The starting design was an 85-residue helical minibinder directed at an HPt domain-containing protein from Nocardia. No experimental measurements were used, so all structures and binding effects are computational predictions.

Target sequence: MAQVQQDPASIREQQIAMSALAHTVRGDFKAVTALVDMIQDPDEGVRPAFVIVTLLAEFKKGIDQHDAEELALWFSHEAQALAAQADLT

Starting design: MSKKSKSIAEKFSEEELIEMASKFIDILEKNLGKEGAKTIIMLILKGLEREDVEEMVEIVSKHTGIPKEFLKVLFELMYEYVQEN

Modelled complex:
Amino acid sequence: MAQVQQDPASIREQQIAMSALAHTVRGDFKAVTALVDMIQDPDEGVRPAFVIVTLLAEFKKGIDQHDAEELALWFSHEAQALAAQADLT
Amino acid sequence: MSKKSKSIAEKFSEEELIEMASKFIDILEKNLGKEGAKTIIMLILKGLEREDVEEMVEIVSKHTGIPKEFLKVLFELMYEYVQEN
Repeated sequence: MAQVQQDPASIREQQIAMSALAHTVRGDFKAVTALVDMIQDPDEGVRPAFVIVTLLAEFKKGIDQHDAEELALWFSHEAQALAAQADLT
Repeated sequence: MSKKSKSIAEKFSEEELIEMASKFIDILEKNLGKEGAKTIIMLILKGLEREDVEEMVEIVSKHTGIPKEFLKVLFELMYEYVQEN
């Protein structure tokens, strides 16, 4: 029996969430459209629920900790790190 | 009609759940701006369209610790937010 369904969001799912936040804070809304396409394409293997998990968890953590400019930088750093990890897997 | 659930609905009224979910959306606006909040909300709603909403609420609640009844109200307010803004 596979135990993969009990695992948290994949690195790629986390990277998609953090990239969406970073692009949004910087006003790059066209880049977010590409991420929407990824979560809607079943061939990408992205589970939208886990993208949403990552978004909401990061938003809970980000409340009252950073101003908007620092949030954009933090989300960008997280997305870059997660993208590198997703490439290794 | 009925807002009763086993956890958060027993601790909070329907009006309190709506107020809490509205504050969450207000925080999105504060941190992302109005256009940014709408953009992230649209991404969430597009994700919800792909799969069964009840199944997604279960998964999101399990992995975030956010109660299911709060998530349902939040997603409903997100849908209304996009329609009205």

The binder's first helix lay against target Phe59 and Ile63. Its second ran along a largely hydrophobic surface including target Phe29, Val36, Ile39 and Leu55, with binder Arg50 hydrogen-bonding to the target backbone. The third covered target Pro48, Ala49, Ile52 and Val53.

## I27F and T39A

Binder Ile27 in helix 1 had touched target Ile63, and Thr39 in helix 2 had touched target Phe29 and Val32. The I27F/T39A variant was a stronger predicted binder than the start and became the running best. Phe27 reached target Gly62 as well as Ile63, while Ala39 kept only Phe29. The ring may have filled space beside the glycine, though either mutation could have supplied the gain.

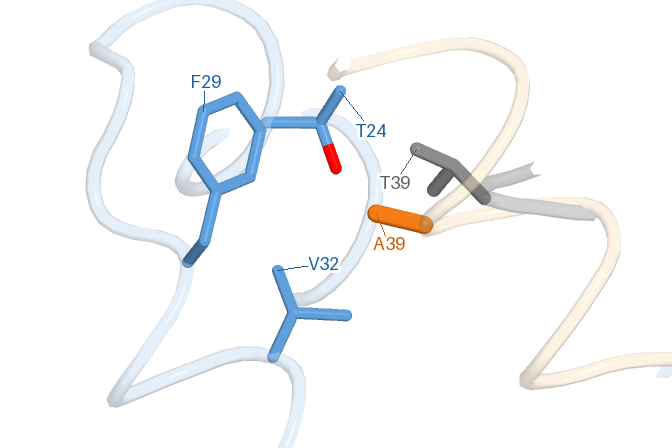
T39A, with the old side chain in gray, the new one in orange, and target Thr24, Phe29 and Val32 in blue. Only one of the repeated predictions is pictured each time, with dashes for its possible hydrogen bonds; the discussion ignores those that don't recur across predictions.

## T64V

Binder Thr64 in helix 3 rested on target Val53 and made a backbone hydrogen bond to Lys60. With T64V, the binder likely ranked alongside the running best, which was retained. Val64 kept both interactions and added target Leu56, which binder Ile66 released, so the changes may have cancelled out.

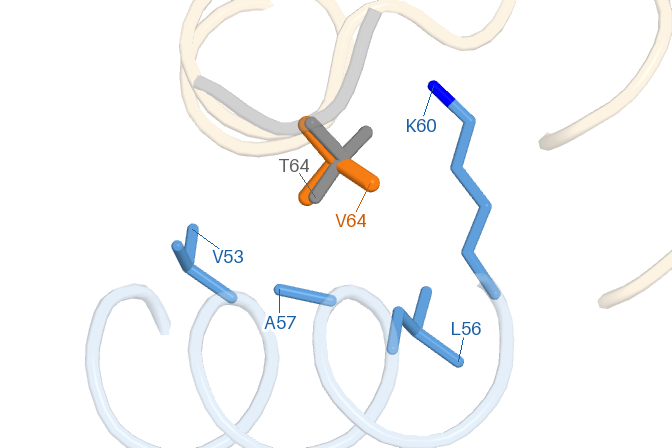
T64V beside target Val53, Leu56, Ala57 and Lys60.

## F27L and M56I

Binder Phe27 lay against target Gly62 and Ile63, and Met56 in helix 3 against target Pro48 and Ala49. The F27L/M56I variant was modelled as a worse binder than the running best. Leu27 kept only target Ile63, and Ile56 only target Ala49. Reduced packing at either position could have been responsible.

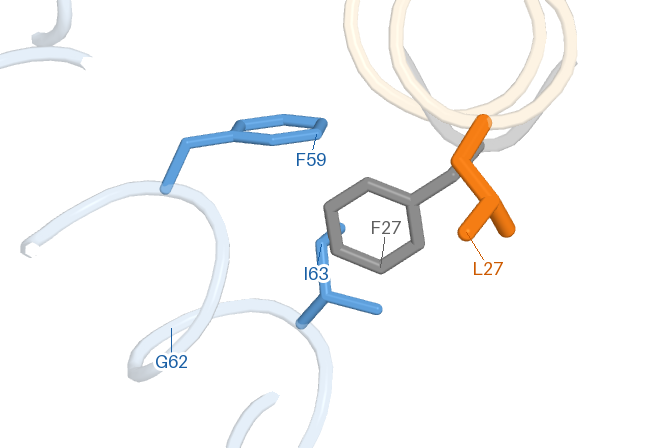
F27L beside target Phe59, Gly62 and Ile63.

## I44L and V60I

Binder Ile44 in helix 2 met target Ile52 and Leu55, while Val60 in helix 3 met target Ile52 and Val53. For the I44L/V60I variant, binding was expected to be far weaker than the running best's. It could not be placed reliably on the target. Both mutations preserved hydrophobicity, suggesting that side-chain shape mattered around target Ile52.

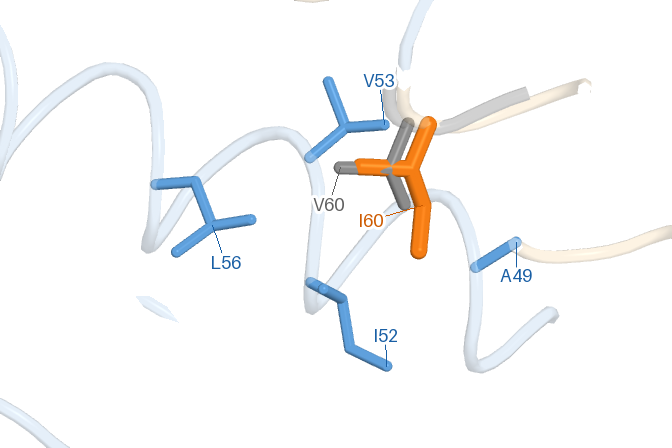
V60I among target Ala49, Ile52, Val53 and Leu56.

## F24W and I40W

Binder Phe24 in helix 1 contacted target Leu56, Phe59 and Ile63, and Ile40 in helix 2 contacted target Ala20, Leu21, Thr24 and Phe59. The F24W/I40W variant was a much weaker predicted binder than the running best. No dependable binding arrangement emerged. One or both tryptophans probably overcrowded the space around target Phe59.

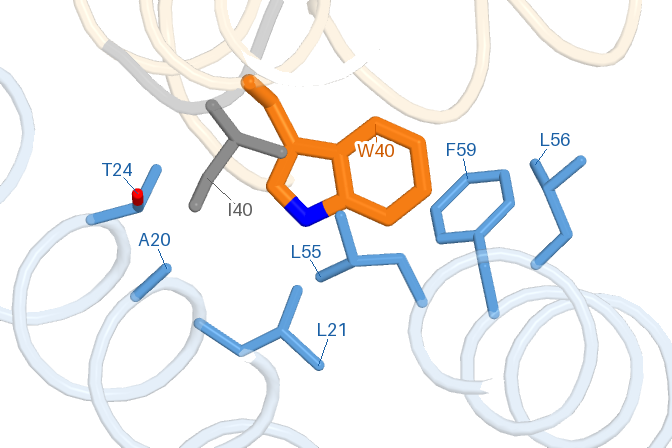
I40W among target Ala20, Leu21, Thr24 and Phe59.

## F27V

The ring of binder Phe27 spanned target Gly62 and Ile63. With F27V, the binder likely ranked below the running best. Val27 reached only Ile63, although binder Ile66 picked up target Lys60. This single mutation supported the value of the ring, perhaps because a glycine leaves a hollow that smaller side chains cannot fill.

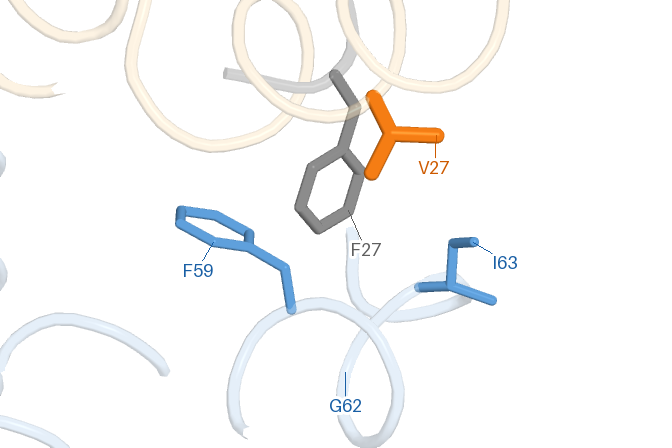
F27V beside target Phe59, Gly62 and Ile63.

## F12V and L43W

Binder Phe12, in a loop, had no consistent target contact, while Leu43 in helix 2 sat against target Val36 and Ile39. The F12V/L43W variant was computed to be a far worse binder than the running best. Its position on the target was uncertain. Tryptophan may have been too bulky for this aliphatic patch, though losing Phe12 could also have disturbed the binder's fold.

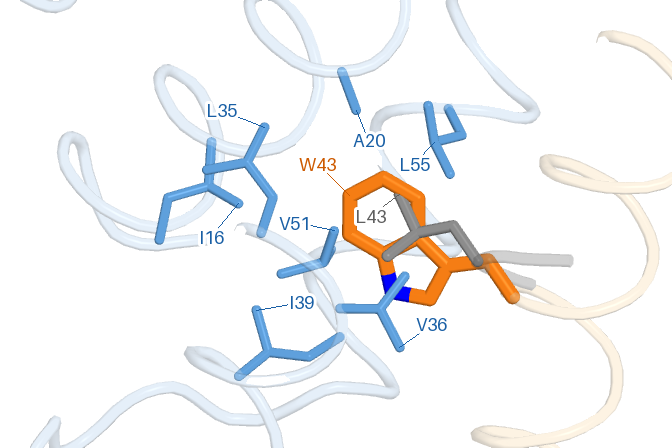
L43W among target Leu35, Val36, Ile39 and Leu55.

## E10Q and V60N

Binder loop residue Glu10 had no lasting partner on the target, whereas Val60 touched target Ile52 and Val53. For the E10Q/V60N variant, expected binding was weaker than the running best's. Gln10 remained unengaged. Asn60 kept the valine's contacts, added target Leu56 and hydrogen-bonded to the Val53 backbone. The cost of burying a polar amide among hydrophobic residues may have outweighed that bond.

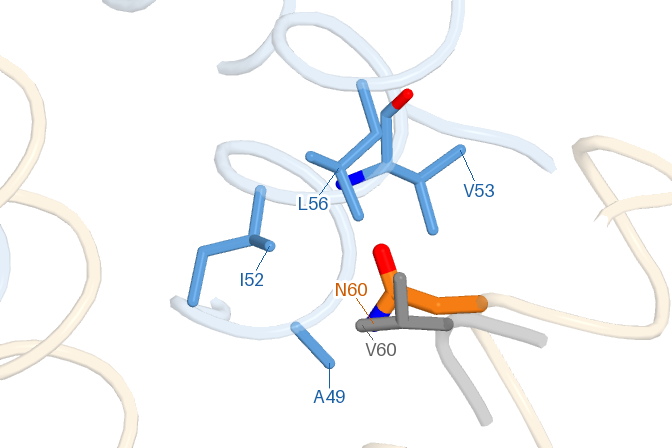
V60N among target Ala49, Ile52, Val53 and Leu56.

## G47D

Binder Gly47 in helix 2 only grazed target Ile39 and Pro48. As a variant of the running best, G47D was a far weaker predicted binder. It had no well-defined placement on the target. Glycine probably let the helix approach closely, whereas aspartate would force bulk and charge into a nonpolar gap.

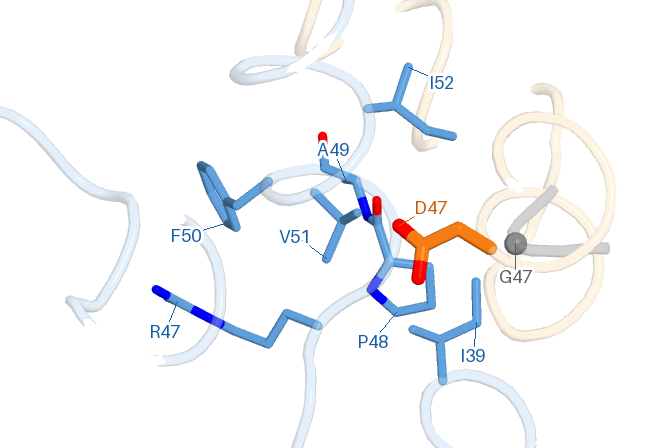
G47D laid onto the earlier design's pose, near target Ile39, Pro48, Val51 and Ile52.

## L43P and K46Y

Along binder helix 2, Leu43 met target Val36 and Ile39, and Lys46 met target Val36 and Gln40. With L43P and K46Y, the binder likely ranked far below the running best. The complex could not be modelled with confidence. Proline lacks the backbone NH needed for helical hydrogen bonding and was the likelier cause, although the tyrosine was not tested separately.

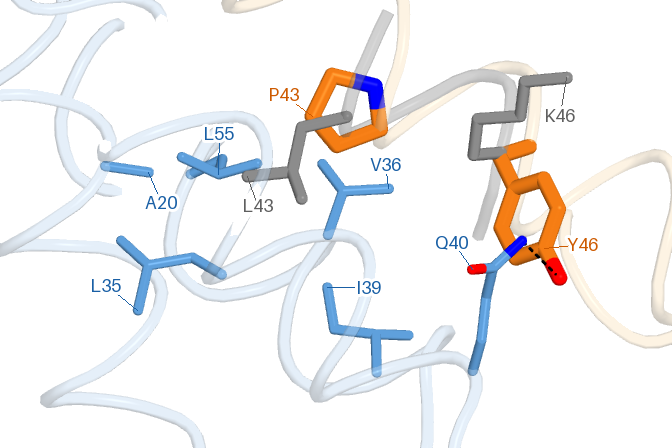
L43P and K46Y near target Val36, Ile39 and Gln40.

## R50W

Binder Arg50 in helix 2 hydrogen-bonded to the backbones of target Ile39 and Val46 and lay against Gln40, Pro42 and Pro48. The R50W variant was modelled as a much worse binder than the running best. No reliable complex emerged. A rigid indole presumably could not reproduce arginine's reach and its ability to bridge backbone carbonyls.

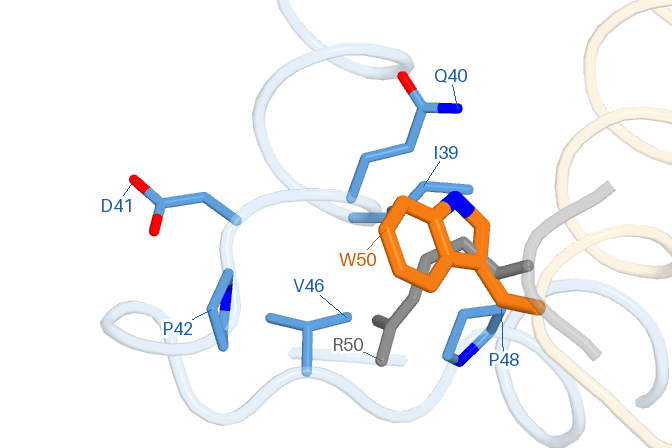
R50W near target Ile39, Gln40, Pro42, Val46 and Pro48.

## A39S and E49R

In binder helix 2, Ala39 rested on target Phe29 and Glu49 brushed target Gln40. For the A39S/E49R variant, binding was expected to be far weaker than the running best's. Ser39 still touched Phe29, and Arg49 had no persistent target contact. These small differences did not explain so large a drop.

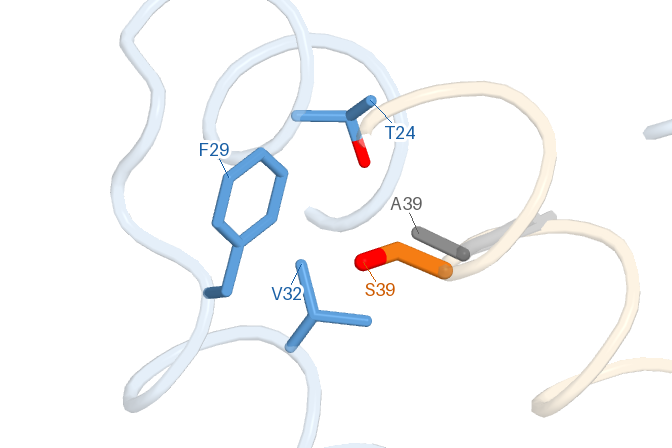
A39S beside target Thr24, Phe29 and Val32.

## E49S and G65M

Binder Glu49 lightly touched target Gln40, while Gly65, in the loop after helix 3, made no regular target contact. The E49S/G65M variant was a weaker predicted binder than the running best. Ser49 still brushed Gln40, Met65 grazed target Lys60, and binder Phe75 gained target Leu56. The contacts offered no clear cause, though the loop may have needed glycine's flexibility or the helix its glutamate.

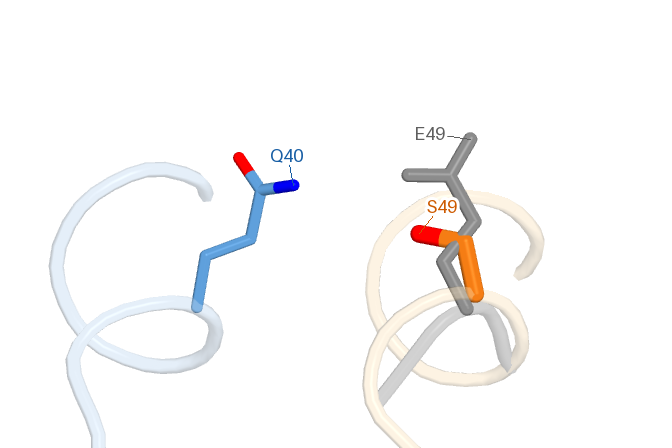
E49S beside target Gln40.

## M56V

Binder Met56 lay over target Pro48 and Ala49. With M56V, the binder likely ranked above the running best, and the mutation was carried forward. Val56 touched only Ala49, while binder Glu51 took up Pro48. Binder Thr64 gained target Ala57, and binder Ile66 traded target Leu56 for Lys60. The shorter side chain may have let helix 3 settle more favorably.

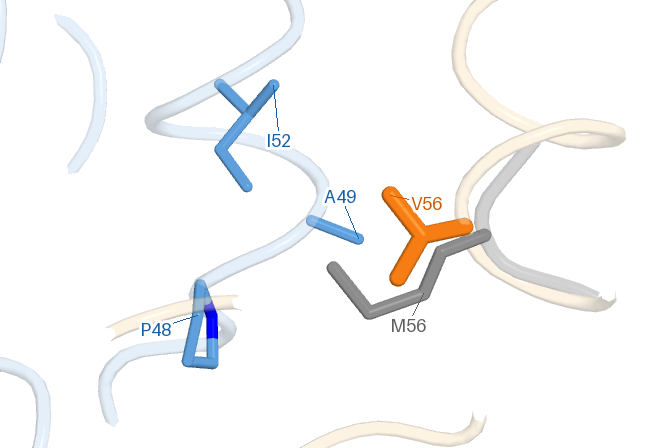
M56V beside target Pro48, Ala49 and Ile52.

## L28I and T64V

Binder Leu28 in helix 1 touched target Phe59, and Thr64 now touched target Val53 and Ala57. The L28I/T64V variant was computed to be a better binder than the running best and replaced it. Ile28 kept Phe59, and Val64 kept only Ala57. Binder Leu43, Glu51 and Val56 gained target Leu55, Ala49 and Ile52 respectively, while binder Ile59 and His63 lost some packing. Since T64V alone had been neutral, the gain may have come from L28I or from the combination with Val56 in place.

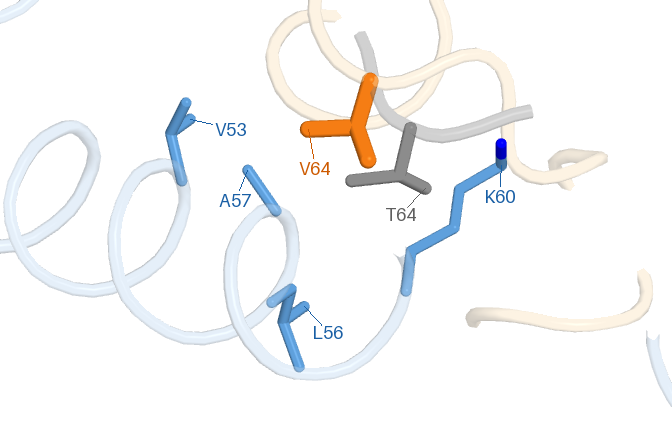
T64V near target Val53, Leu56, Ala57 and Lys60.

## F12Y

Binder loop residue Phe12 lacked a consistent target partner. For the F12Y variant, expected binding was on par with the running best's, and the mutation was not kept. Tyr12 reached target Trp74, but this peripheral contact apparently added little.

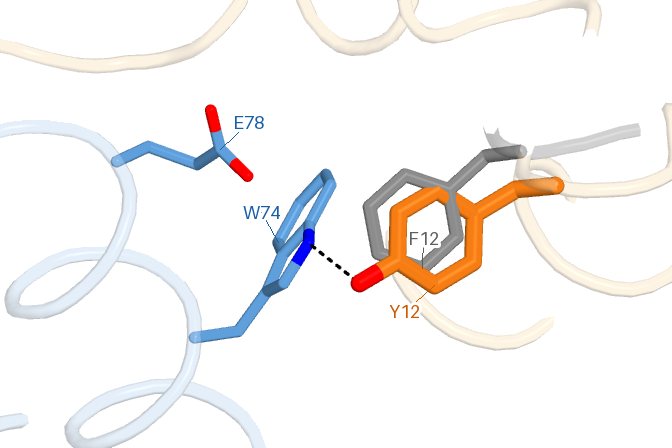
F12Y near target Trp74 and Glu78.

## G47L

Binder Gly47 skimmed target Ile39, Pro48 and Ile52. As a variant of the running best, G47L was a weaker predicted binder. Leu47 pressed against those residues and Val51, but binder Leu43 lost target Ile39 and Leu55, and binder Arg50 lost target Pro42. Even a nonpolar side chain here seemed to wedge its neighbors away from the target.

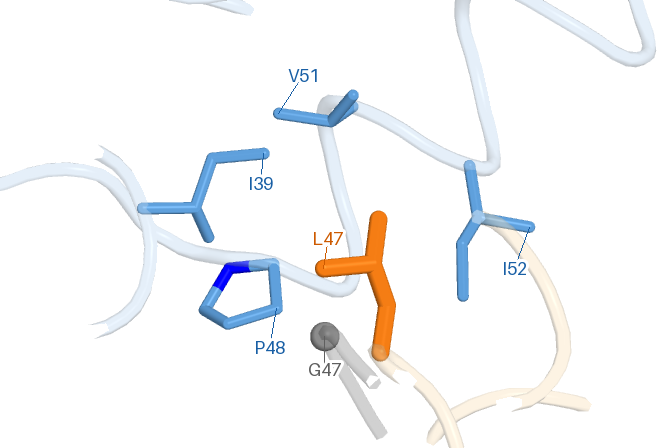
G47L among target Ile39, Pro48, Val51 and Ile52.

## I8K and I40V

Binder Ile8, in a loop, had no stable target contact, while Ile40 sat among target Ala20, Leu21, Thr24 and Phe59. With I8K and I40V, the binder likely ranked level with the running best, which stayed unchanged. Lys8 reached target Gln85, and Val40 exchanged target Ala20 for Leu55. A smaller branched residue thus seemed tolerable, at least in this pairing.

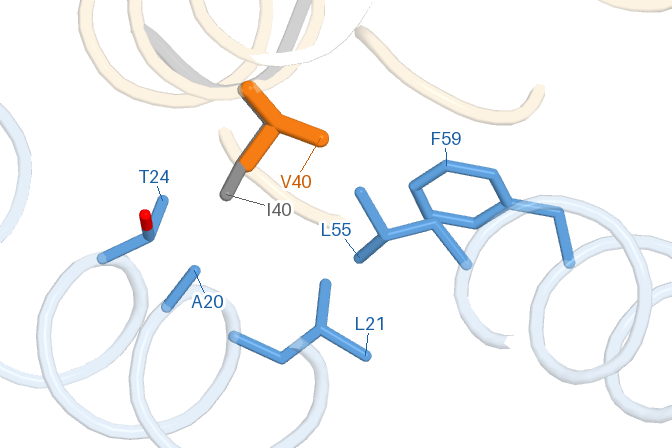
I40V among target Ala20, Leu21, Thr24, Leu55 and Phe59.

## K3Q and V64Y

Binder Lys3, near the N-terminus, made no sustained target contact, and Val64 rested on target Ala57. The K3Q/V64Y variant was modelled as a worse binder than the running best. Gln3 stayed unengaged and Tyr64 added target Val53, but binder Leu43 lost target Leu55 and binder Val56 lost target Ile52. The large ring may have loosened the central packing.

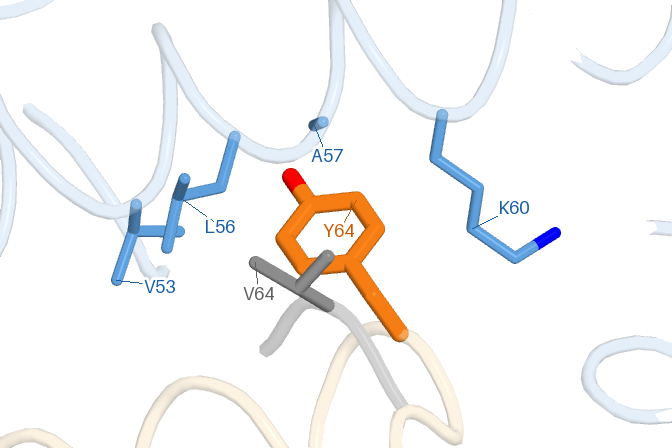
V64Y beside target Val53, Leu56, Ala57 and Lys60.

## The final design and what the target favored

The overall best design carried I27F, L28I, T39A, M56V and T64V. It was predicted to bind far better than the start, through a confidently modelled interface.

Final design: MSKKSKSIAEKFSEEELIEMASKFIDFIEKNLGKEGAKAIIMLILKGLEREDVEEVVEIVSKHVGIPKEFLKVLFELMYEYVQEN

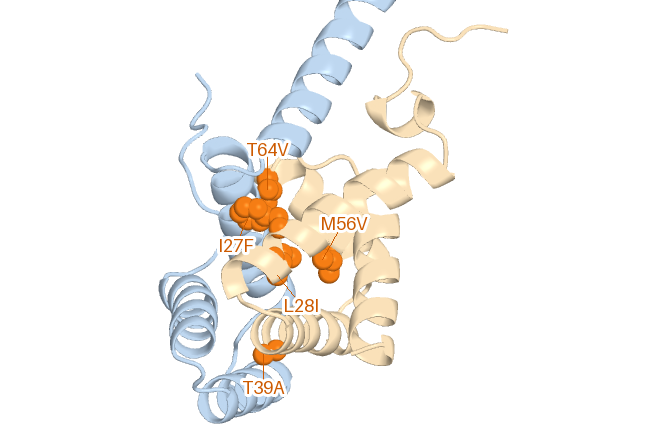
The final complex, with the target in pale blue, the binder in pale orange and side chains that differ from the start as orange spheres.

The predictions favored a closely fitted hydrophobic face. Binder Phe24, Phe27 and Ile28 gathered around target Phe59, with the aromatic ring at 27 also covering Gly62 and Ile63. Aliphatic residues at binder positions 40, 43 and 44 carried the middle, with alanine at 39 against target Phe29. Compact valines at binder positions 56, 60 and 64 followed the target helix from Ala49 to Ala57. Binder Gly47 appeared to allow a close approach, and Arg50 supplied a polar anchor to the target backbone.

The predictions argued most directly against shrinking binder Phe27 or replacing Gly47 or Arg50. Less certainly, because the mutations came in pairs, they disfavored bulky aromatics at binder positions 40, 43 and 64, proline within helix 2, a polar residue at 60, and reshaping the side chains around target Ile52. Extra contacts alone were a poor guide: the favored side chains filled the available space without displacing their neighbors from the center of the interface.